The target was a DUF4397 domain-containing protein from an uncultured Caudovirales phage.

Target sequence: MNIIKPSANVISLTTQNTVYNSVLVYVAATTAAQVNVFSNASTQYASFVVPANQYIFVQKNPTDLISANVAVLATPAAYRG

Starting nanobody, numbered sequentially along the chain: QVQLVESGGGLVQAGGSLRLSCAASGNIDSSYLMGWYRQTPGSQRELVATIYIEPDGSAGNTNYVDSVKGRFTISGDNAKNTVYLQMSSLKPEDTAVYYCNLFTIDLERLRPYNYWGQGTQVTVSS

The predicted pose of the binder on its target:
Amino acid sequence: MNIIKPSANVISLTTQNTVYNSVLVYVAATTAAQVNVFSNASTQYASFVVPANQYIFVQKNPTDLISANVAVLATPAAYRG
Amino acid sequence: QVQLVESGGGLVQAGGSLRLSCAASGNIDSSYLMGWYRQTPGSQRELVATIYIEPDGSAGNTNYVDSVKGRFTISGDNAKNTVYLQMSSLKPEDTAVYYCNLFTIDLERLRPYNYWGQGTQVTVSS
């Protein structure tokens, strides 16, 4: 059984944010949200939809940025803290 | 279990102001988002504003949909687990049912919890 645990405080996410330079980010949404992922050069390379009342995990390079079109909750995640 | 109680809706003339209140009851031991959404018949519920609440009850970041920026202000009262939406310069297109929302995560189970109020009608006459 894989155990994934948050490794830092939850933040509210809308504008571009590295989420504590994490490689794995838990993202949860109240209503359907579009979550976008950017390289350091502000080049978007991924887009995900988080369904209402659901979550996803986003894997990224540490300095990549995540944004959302509506406020979502995000936290870094890791196997075993 | 969390319960949300909304108040402050009503009828107002265009250009007027209203203040919505949403009181949360129950135990909330983690950070959460509270916010206001609105809905007209035949449409999906639309985000209006959100406010992030720290575990100690202090207010964090706020966010607004573009159509209300500069006119609406969301704020929190950490002593009362209450969130307010101050609505100013109201327009007829602001007419809708306004719903309070509280969204949090159970970090031990990685499970989101989403709580909604029953809604309060706001009607802006021209």

All structures and effects described here come from a structural model and are predictions that no experiment has checked.

The first variant, Y52I in the nanobody's CDR2, was predicted to bind worse than the starting design, which remained the reference. Y52 had donated a hydrogen bond to the backbone of target V10 and rested against target I11, S12 and L73. Isoleucine has neither the hydroxyl nor the reach, which may explain why this variant could not be placed reliably on the target.

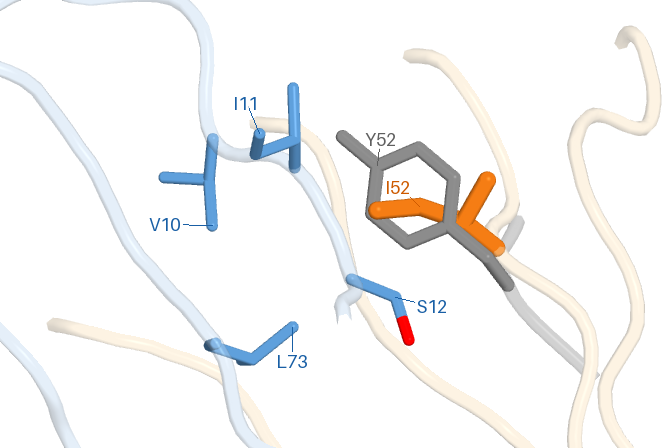
Y52I beside target V10, I11, S12 and L73, with the old side chain gray, the new one orange and the target's residues blue. Here and below, any dashes link polar atoms that lie close in one sampled model; the description keeps to bonds found in a majority of the models.

Combining L33Q, T50V, N101Y and T104L was computed to be unfavorable and left the binding mode uncertain. Binder L33 had covered the hydrophobic target residues A71, V72 and L73, and binder T50 had touched A71, while binder N101 and T104 only grazed the target. A polar glutamine on that patch was a plausible cost, but no single change could be blamed.

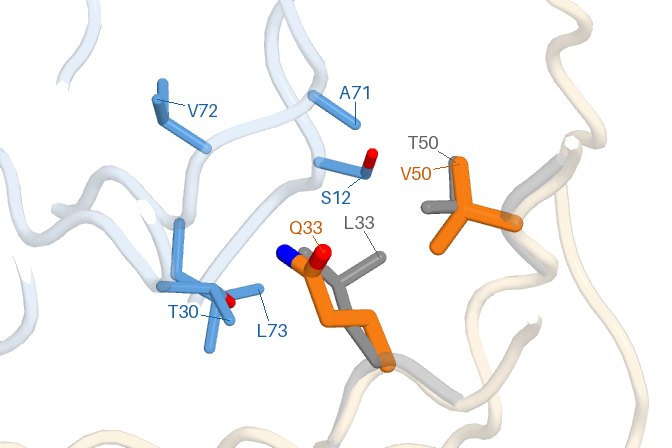
L33Q and T50V, overlaid on the earlier design's pose, near target S12, T30, A71, V72 and L73.

N114S, in CDR3, was predicted to boost binding and became the reference. The asparagine had lain against target T30 and hydrogen-bonded to its backbone, whereas the shorter serine bonded to target N53. Elsewhere, binder S31 gained a hydrogen bond to the backbone of target V10, while binder T50 lost contact with target A71 and binder N63 lost its bond to target T14. The nanobody appeared to have settled slightly differently.

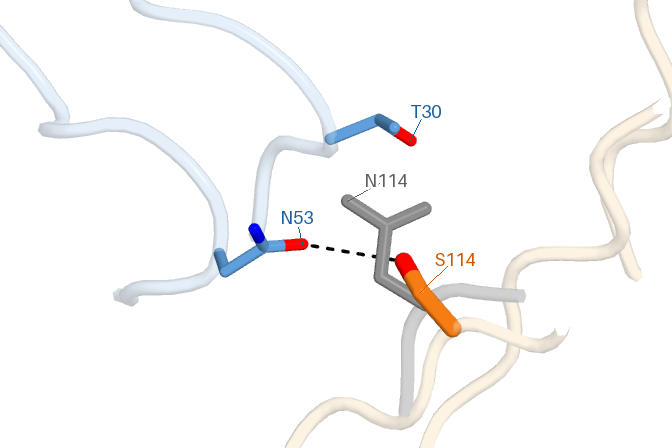
N114S with target T30 and N53.

Y52I was tried again on this new reference, and predicted binding was weaker. The tyrosine had still held the backbone of target V10 and covered target I11, S12 and L73, and without it the model again found no dependable arrangement. Serine at binder position 114 was evidently not enough to compensate.

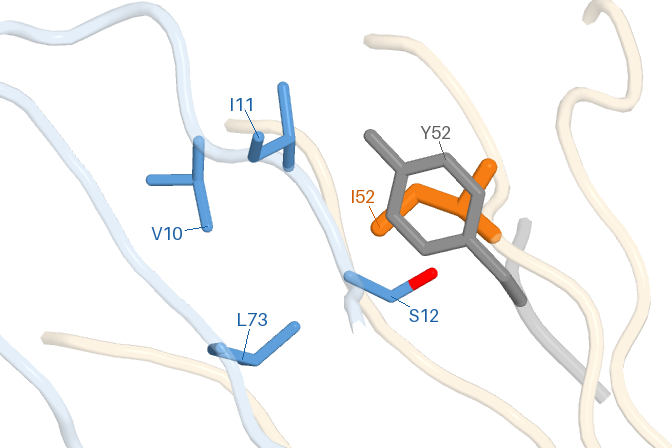
Y52I in the N114S background, with target V10, I11, S12 and L73.

S114G was predicted to diminish binding. Glycine gave up the hydrogen bond to target N53 and made no lasting contact in its place. Binder S31 also lost its bond to target V10, and binder L33 slipped off target V72. This suggested that serine contributed through its hydroxyl as well as its small size.

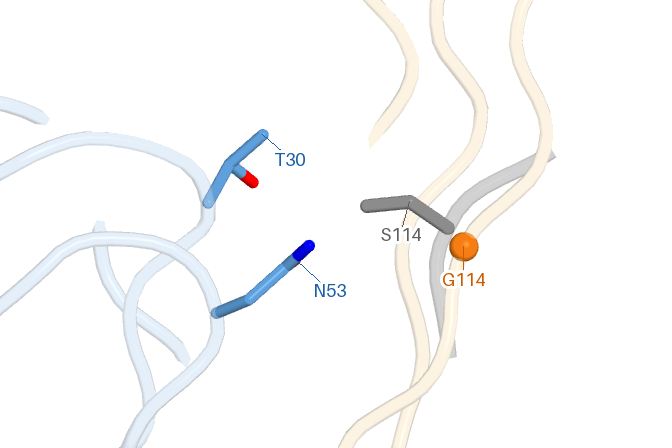
S114G near target T30 and N53.

With Y52N and I105G together, predicted binding was much weaker and the pose unresolved. Binder I105 had filled a largely hydrophobic surface formed by target V10, Y26, A28 and L73. Glycine would leave it bare, just as asparagine would remove the ring over target I11 and L73. Either loss could have been responsible.

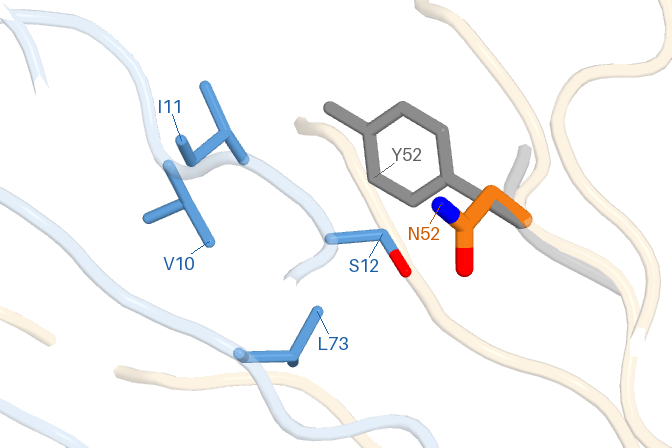
Y52N, overlaid on the earlier design's pose, with target V10, I11, S12 and L73.

The pair L33M and I105R was computed to be strongly unfavorable, with no trustworthy placement. Both original side chains had met target L73. Methionine preserved the hydrophobic character, so the long, charged arginine near target V10, Y26 and A28 was the likelier problem, though it was not tested alone.

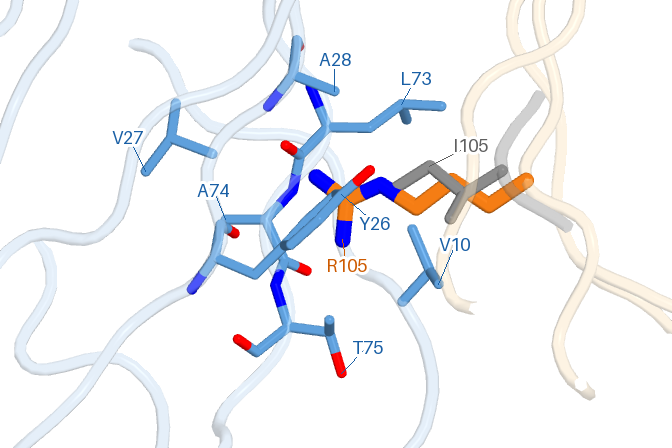
I105R, overlaid on the earlier design's pose, among target residues including V10, Y26, A28 and L73.

A variant carrying Y52I, E54L, F103L and E108D was predicted to bind far better and became the reference. Binder I52 lay along target V10, I11 and S12, without the tyrosine's hydrogen bond or its contact with L73. Binder L54 reached target A8, where glutamate had made no persistent contact. Binder L103 kept target A28 and A29 but released T30 and L73, and binder D108, like the glutamate before it, stayed off the target.

The surroundings moved too. Binder S31 switched its hydrogen bond from the backbone of target V10 to that of S7, binder L33 traded target A71 and V72 for S12, and binder L47 picked up A71. Since Y52I alone had been computed to be unfavorable twice, isoleucine probably depended on its companions and this shifted fit. None of the changes could be credited individually.

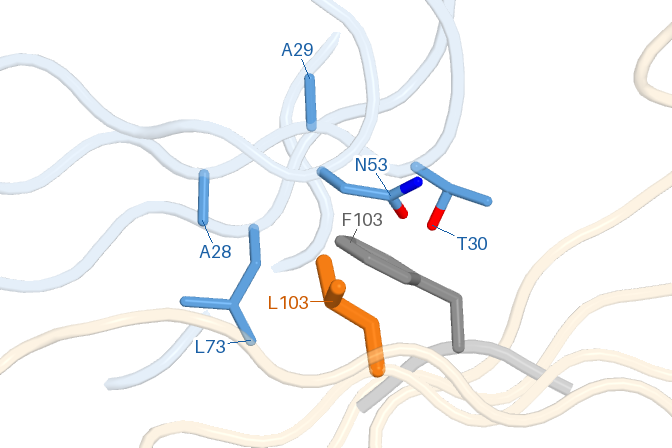
F103L with target A28, A29, T30, N53 and L73.

T50Q was predicted to diminish binding sharply. The glutamine kept both the hydrogen bond to target S12 and the contact with target A71 that threonine made in this reference, so the local contacts did not explain the result. Binder I105 and L110 even gained contacts, but binder S31 lost its bond to target S7. The longer side chain may have nudged the nanobody out of position.

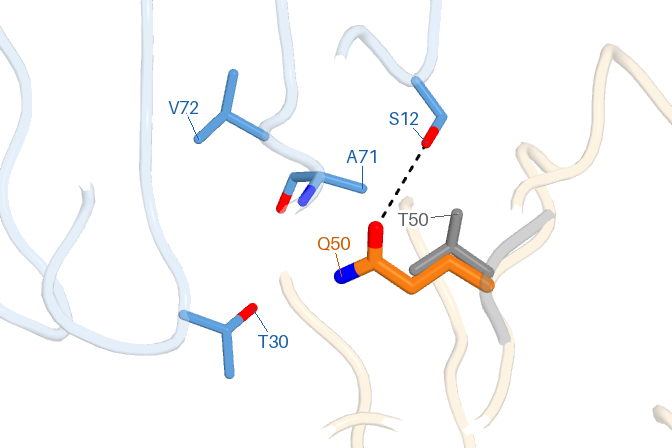
T50Q with target S12, T30, A71 and V72.

Predicted binding was also much weaker with L54V. The shorter valine no longer reached target A8, and the bond from binder S31 to the neighboring target S7 disappeared, although binder L110 gained target P6. Leucine's length, beyond its hydrophobicity, seemed to help secure this target loop.

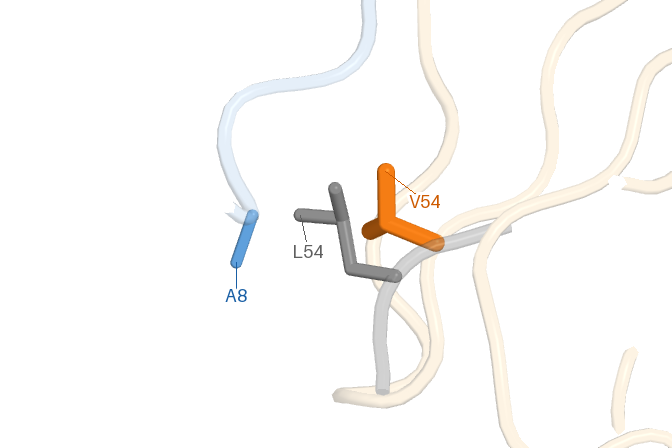
L54V and target A8.

The T104G variant was predicted to bind far worse and could not be docked with confidence. Binder T104 had no sustained contact with the target, so lost contacts offered no explanation. Glycine may have loosened the CDR3 backbone between the contacting binder residues L103 and I105.

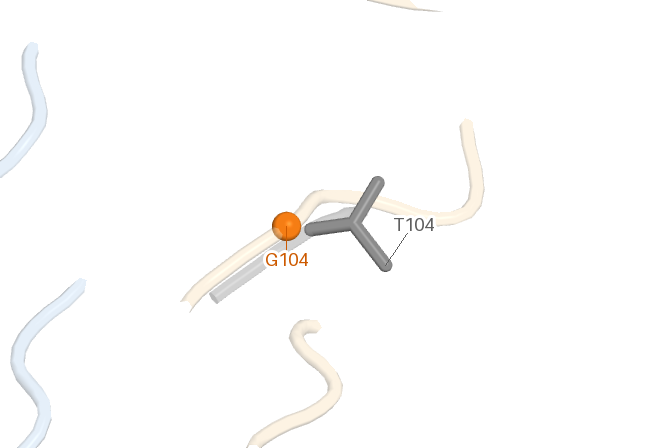
T104G, with no target residue close enough to be drawn.

Together, S31Q, L103N, L110I and P112L were computed to be highly unfavorable, leaving the pose undetermined. All were interface positions. Binder S31 had bonded to target S7, and binder L103 had covered target A28 and A29. Binder L110 had touched target I3 and I4 and bonded through its backbone to Y26, while binder P112 had nestled against target A28, N53, Q54 and Y55. The individual effects could not be separated.

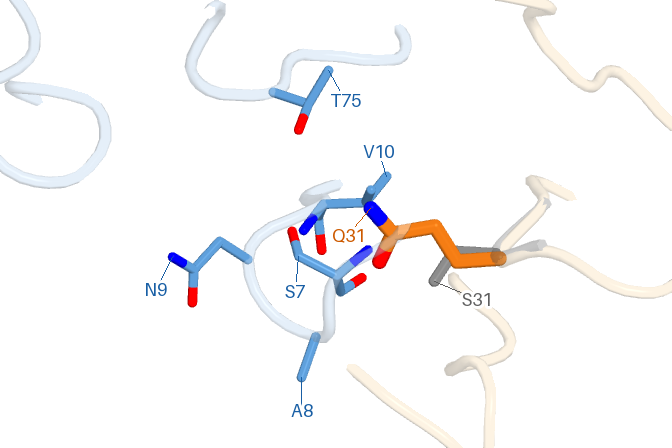
S31Q, overlaid on the earlier design's pose, with target S7, A8, N9, V10 and T75.

I52L with I105V was predicted to diminish binding greatly, although both changes were conservative. Binder L52 kept target I11 and S12 but lost V10, and binder V105 kept target Y26 but lost L73. The bond from binder S31 to target S7 vanished, and binder L33 shifted from target S12 back to A71. Side-chain shape apparently mattered at one or both sites.

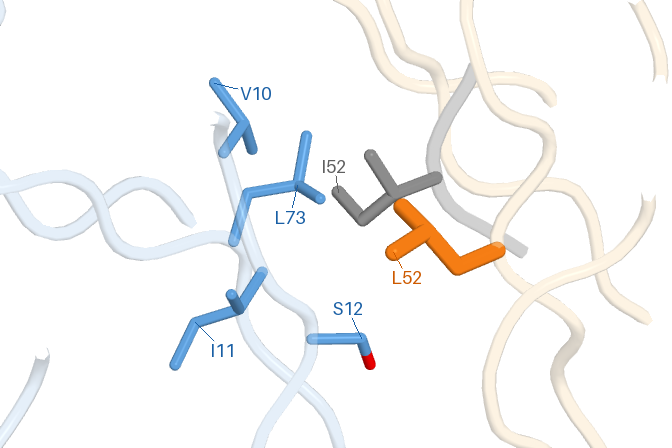
I52L with target V10, I11, S12 and L73.

P55A was computed to be favorable and was carried forward as the reference. The proline had only brushed target S7, and alanine made no consistent contact, so the contacts did not account for the gain. Removing proline's backbone constraint may have let CDR2 sit more comfortably.

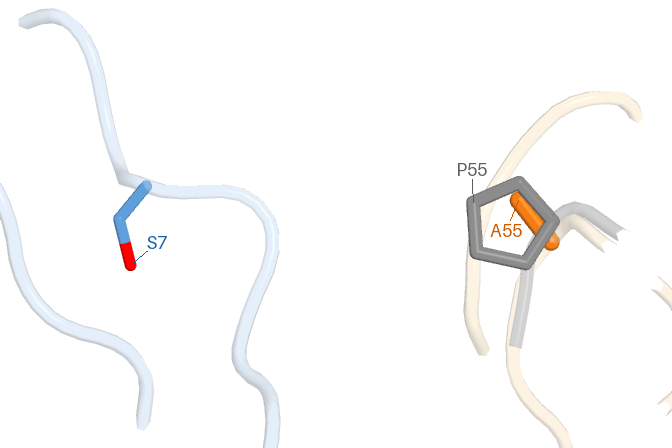
P55A near target S7.

For N101S, L103F, I105L and P112V in combination, predicted binding was far weaker, and no convincing complex emerged. Binder N101 had hydrogen-bonded to target T30, and the other original side chains had lined target Y26, A28, A29, Q54, Y55 and L73. Phenylalanine had been accommodated at binder position 103 in the starting design, so the cause could have lain in its new context or in the other changes.

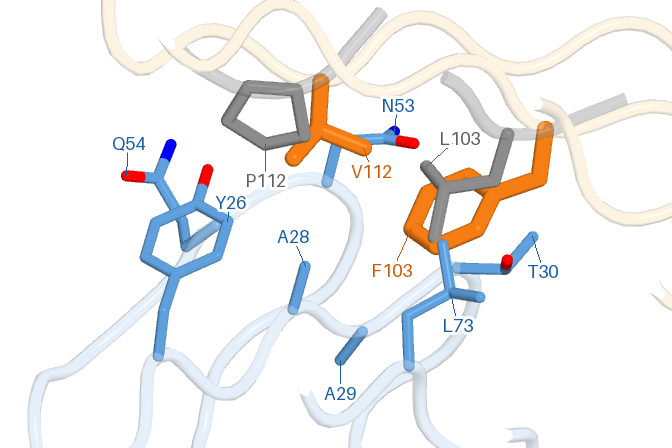
P112V and L103F with target Y26, A28, A29, T30, N53, Q54 and L73.

L110N left predicted binding essentially unchanged, and the reference was kept. The leucine had touched target I4, whereas asparagine lay against target Y55 and bonded through its backbone to target Y26. The exchange seemed roughly even, showing that the model tolerated a polar residue here.

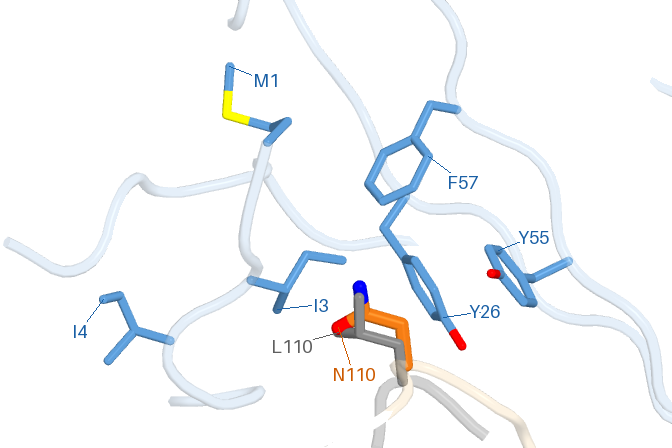
L110N with target M1, I3, I4, Y26, Y55 and F57.

R111N with Y113S was computed to be about neutral and was not adopted. Binder residue 111 only skimmed target Y26 and Y55 before and after, and binder residue 113 stayed clear of the target. Binder L33 gained target V72, while binder Y37 lost target T31 and binder L110 lost target I4. Neither large side chain appeared essential.

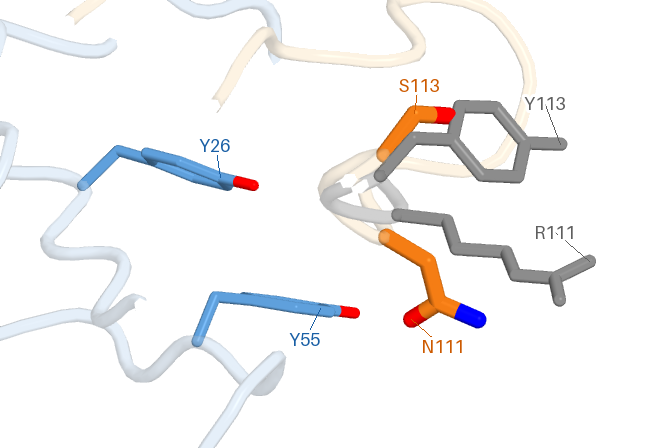
R111N and Y113S near target Y26 and Y55.

The variant with Y32H and L110I was predicted to bind better and became the reference. Binder H32 made only glancing contact with target L73, where tyrosine had made no stable contact. Binder I110 spread across target I3, I4, Y26 and F57, while leucine had reached just I4. Fuller coverage of this hydrophobic cluster was a plausible reason, though the histidine may have contributed. L110I had also appeared in an earlier variant computed to be unfavorable, with different partners.

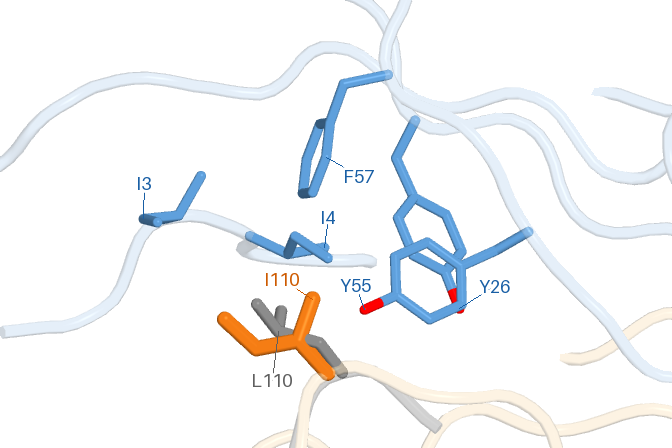
L110I with target I3, I4, Y26, Y55 and F57.

L103E was predicted to diminish binding severely, and the model could not settle on a pose. Binder L103 had covered target A28 and A29, whose methyl side chains offer nothing to offset the cost of burying a carboxylate.

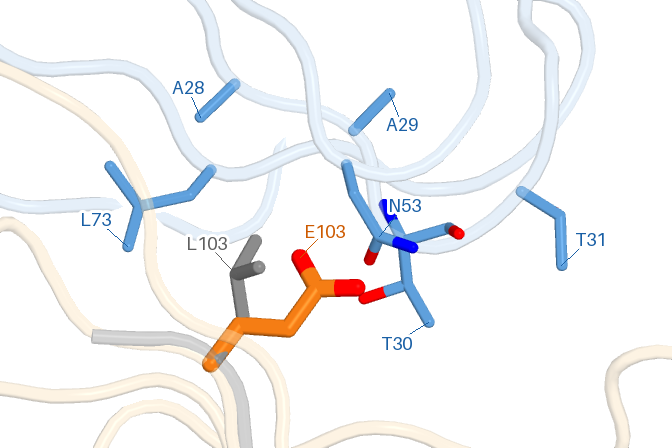
L103E, overlaid on the earlier design's pose, with target A28, A29, T30, T31, N53 and L73.

The best design overall was therefore the reference reached with Y32H and L110I, which also carried Y52I, E54L, P55A, F103L, E108D and N114S. It was predicted to bind far better than the starting nanobody, with a confidently modelled interface.

Final sequence: QVQLVESGGGLVQAGGSLRLSCAASGNIDSSHLMGWYRQTPGSQRELVATIIILADGSAGNTNYVDSVKGRFTISGDNAKNTVYLQMSSLKPEDTAVYYCNLLTIDLDRIRPYSYWGQGTQVTVSS

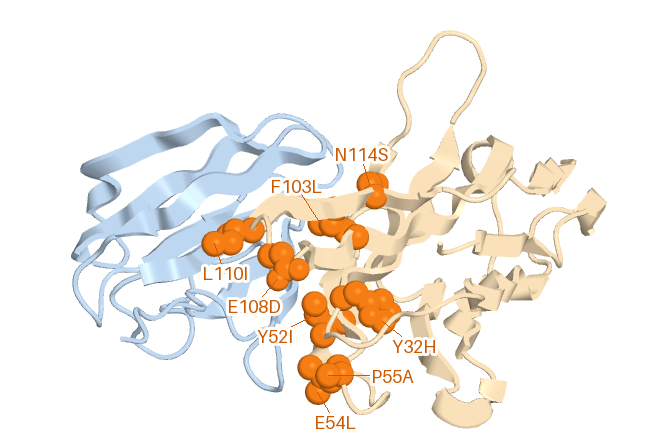
The whole final complex, with the target pale blue, the binder pale orange and the side chains that differ from the start shown as orange spheres.

Overall, the predictions favored closely fitting aliphatic side chains over this target's hydrophobic surfaces. In CDR3, these were L103 on target A28 and A29, I105 against target I4, P6 and Y26, and I110 in the cluster of target I3, I4, Y26 and F57, with binder P112 beside target N53 to Y55. In CDR2, they were I52 along target V10 to S12 and a leucine at position 54, long enough to reach target A8. Binder L33 and L47 covered target L73, V70 and A71.

Around these, the model favored compact polar residues: binder S31 bonding to the backbone of target P6 and S7, binder T50 and N63 to target S12, binder N101 to target T30, and binder S114 to target N53. Binder positions 111 and 113 looked comparatively free, and position 110 also accepted asparagine.

The predictions argued against a negative charge at binder position 103, glutamine at 50, valine at 54 and glycine at 104 or 114. Every variant that replaced binder I105 was computed to be strongly unfavorable, though always alongside other changes. Isoleucine at binder position 52 was favored only when introduced with E54L, F103L and E108D, so those changes are best carried forward together.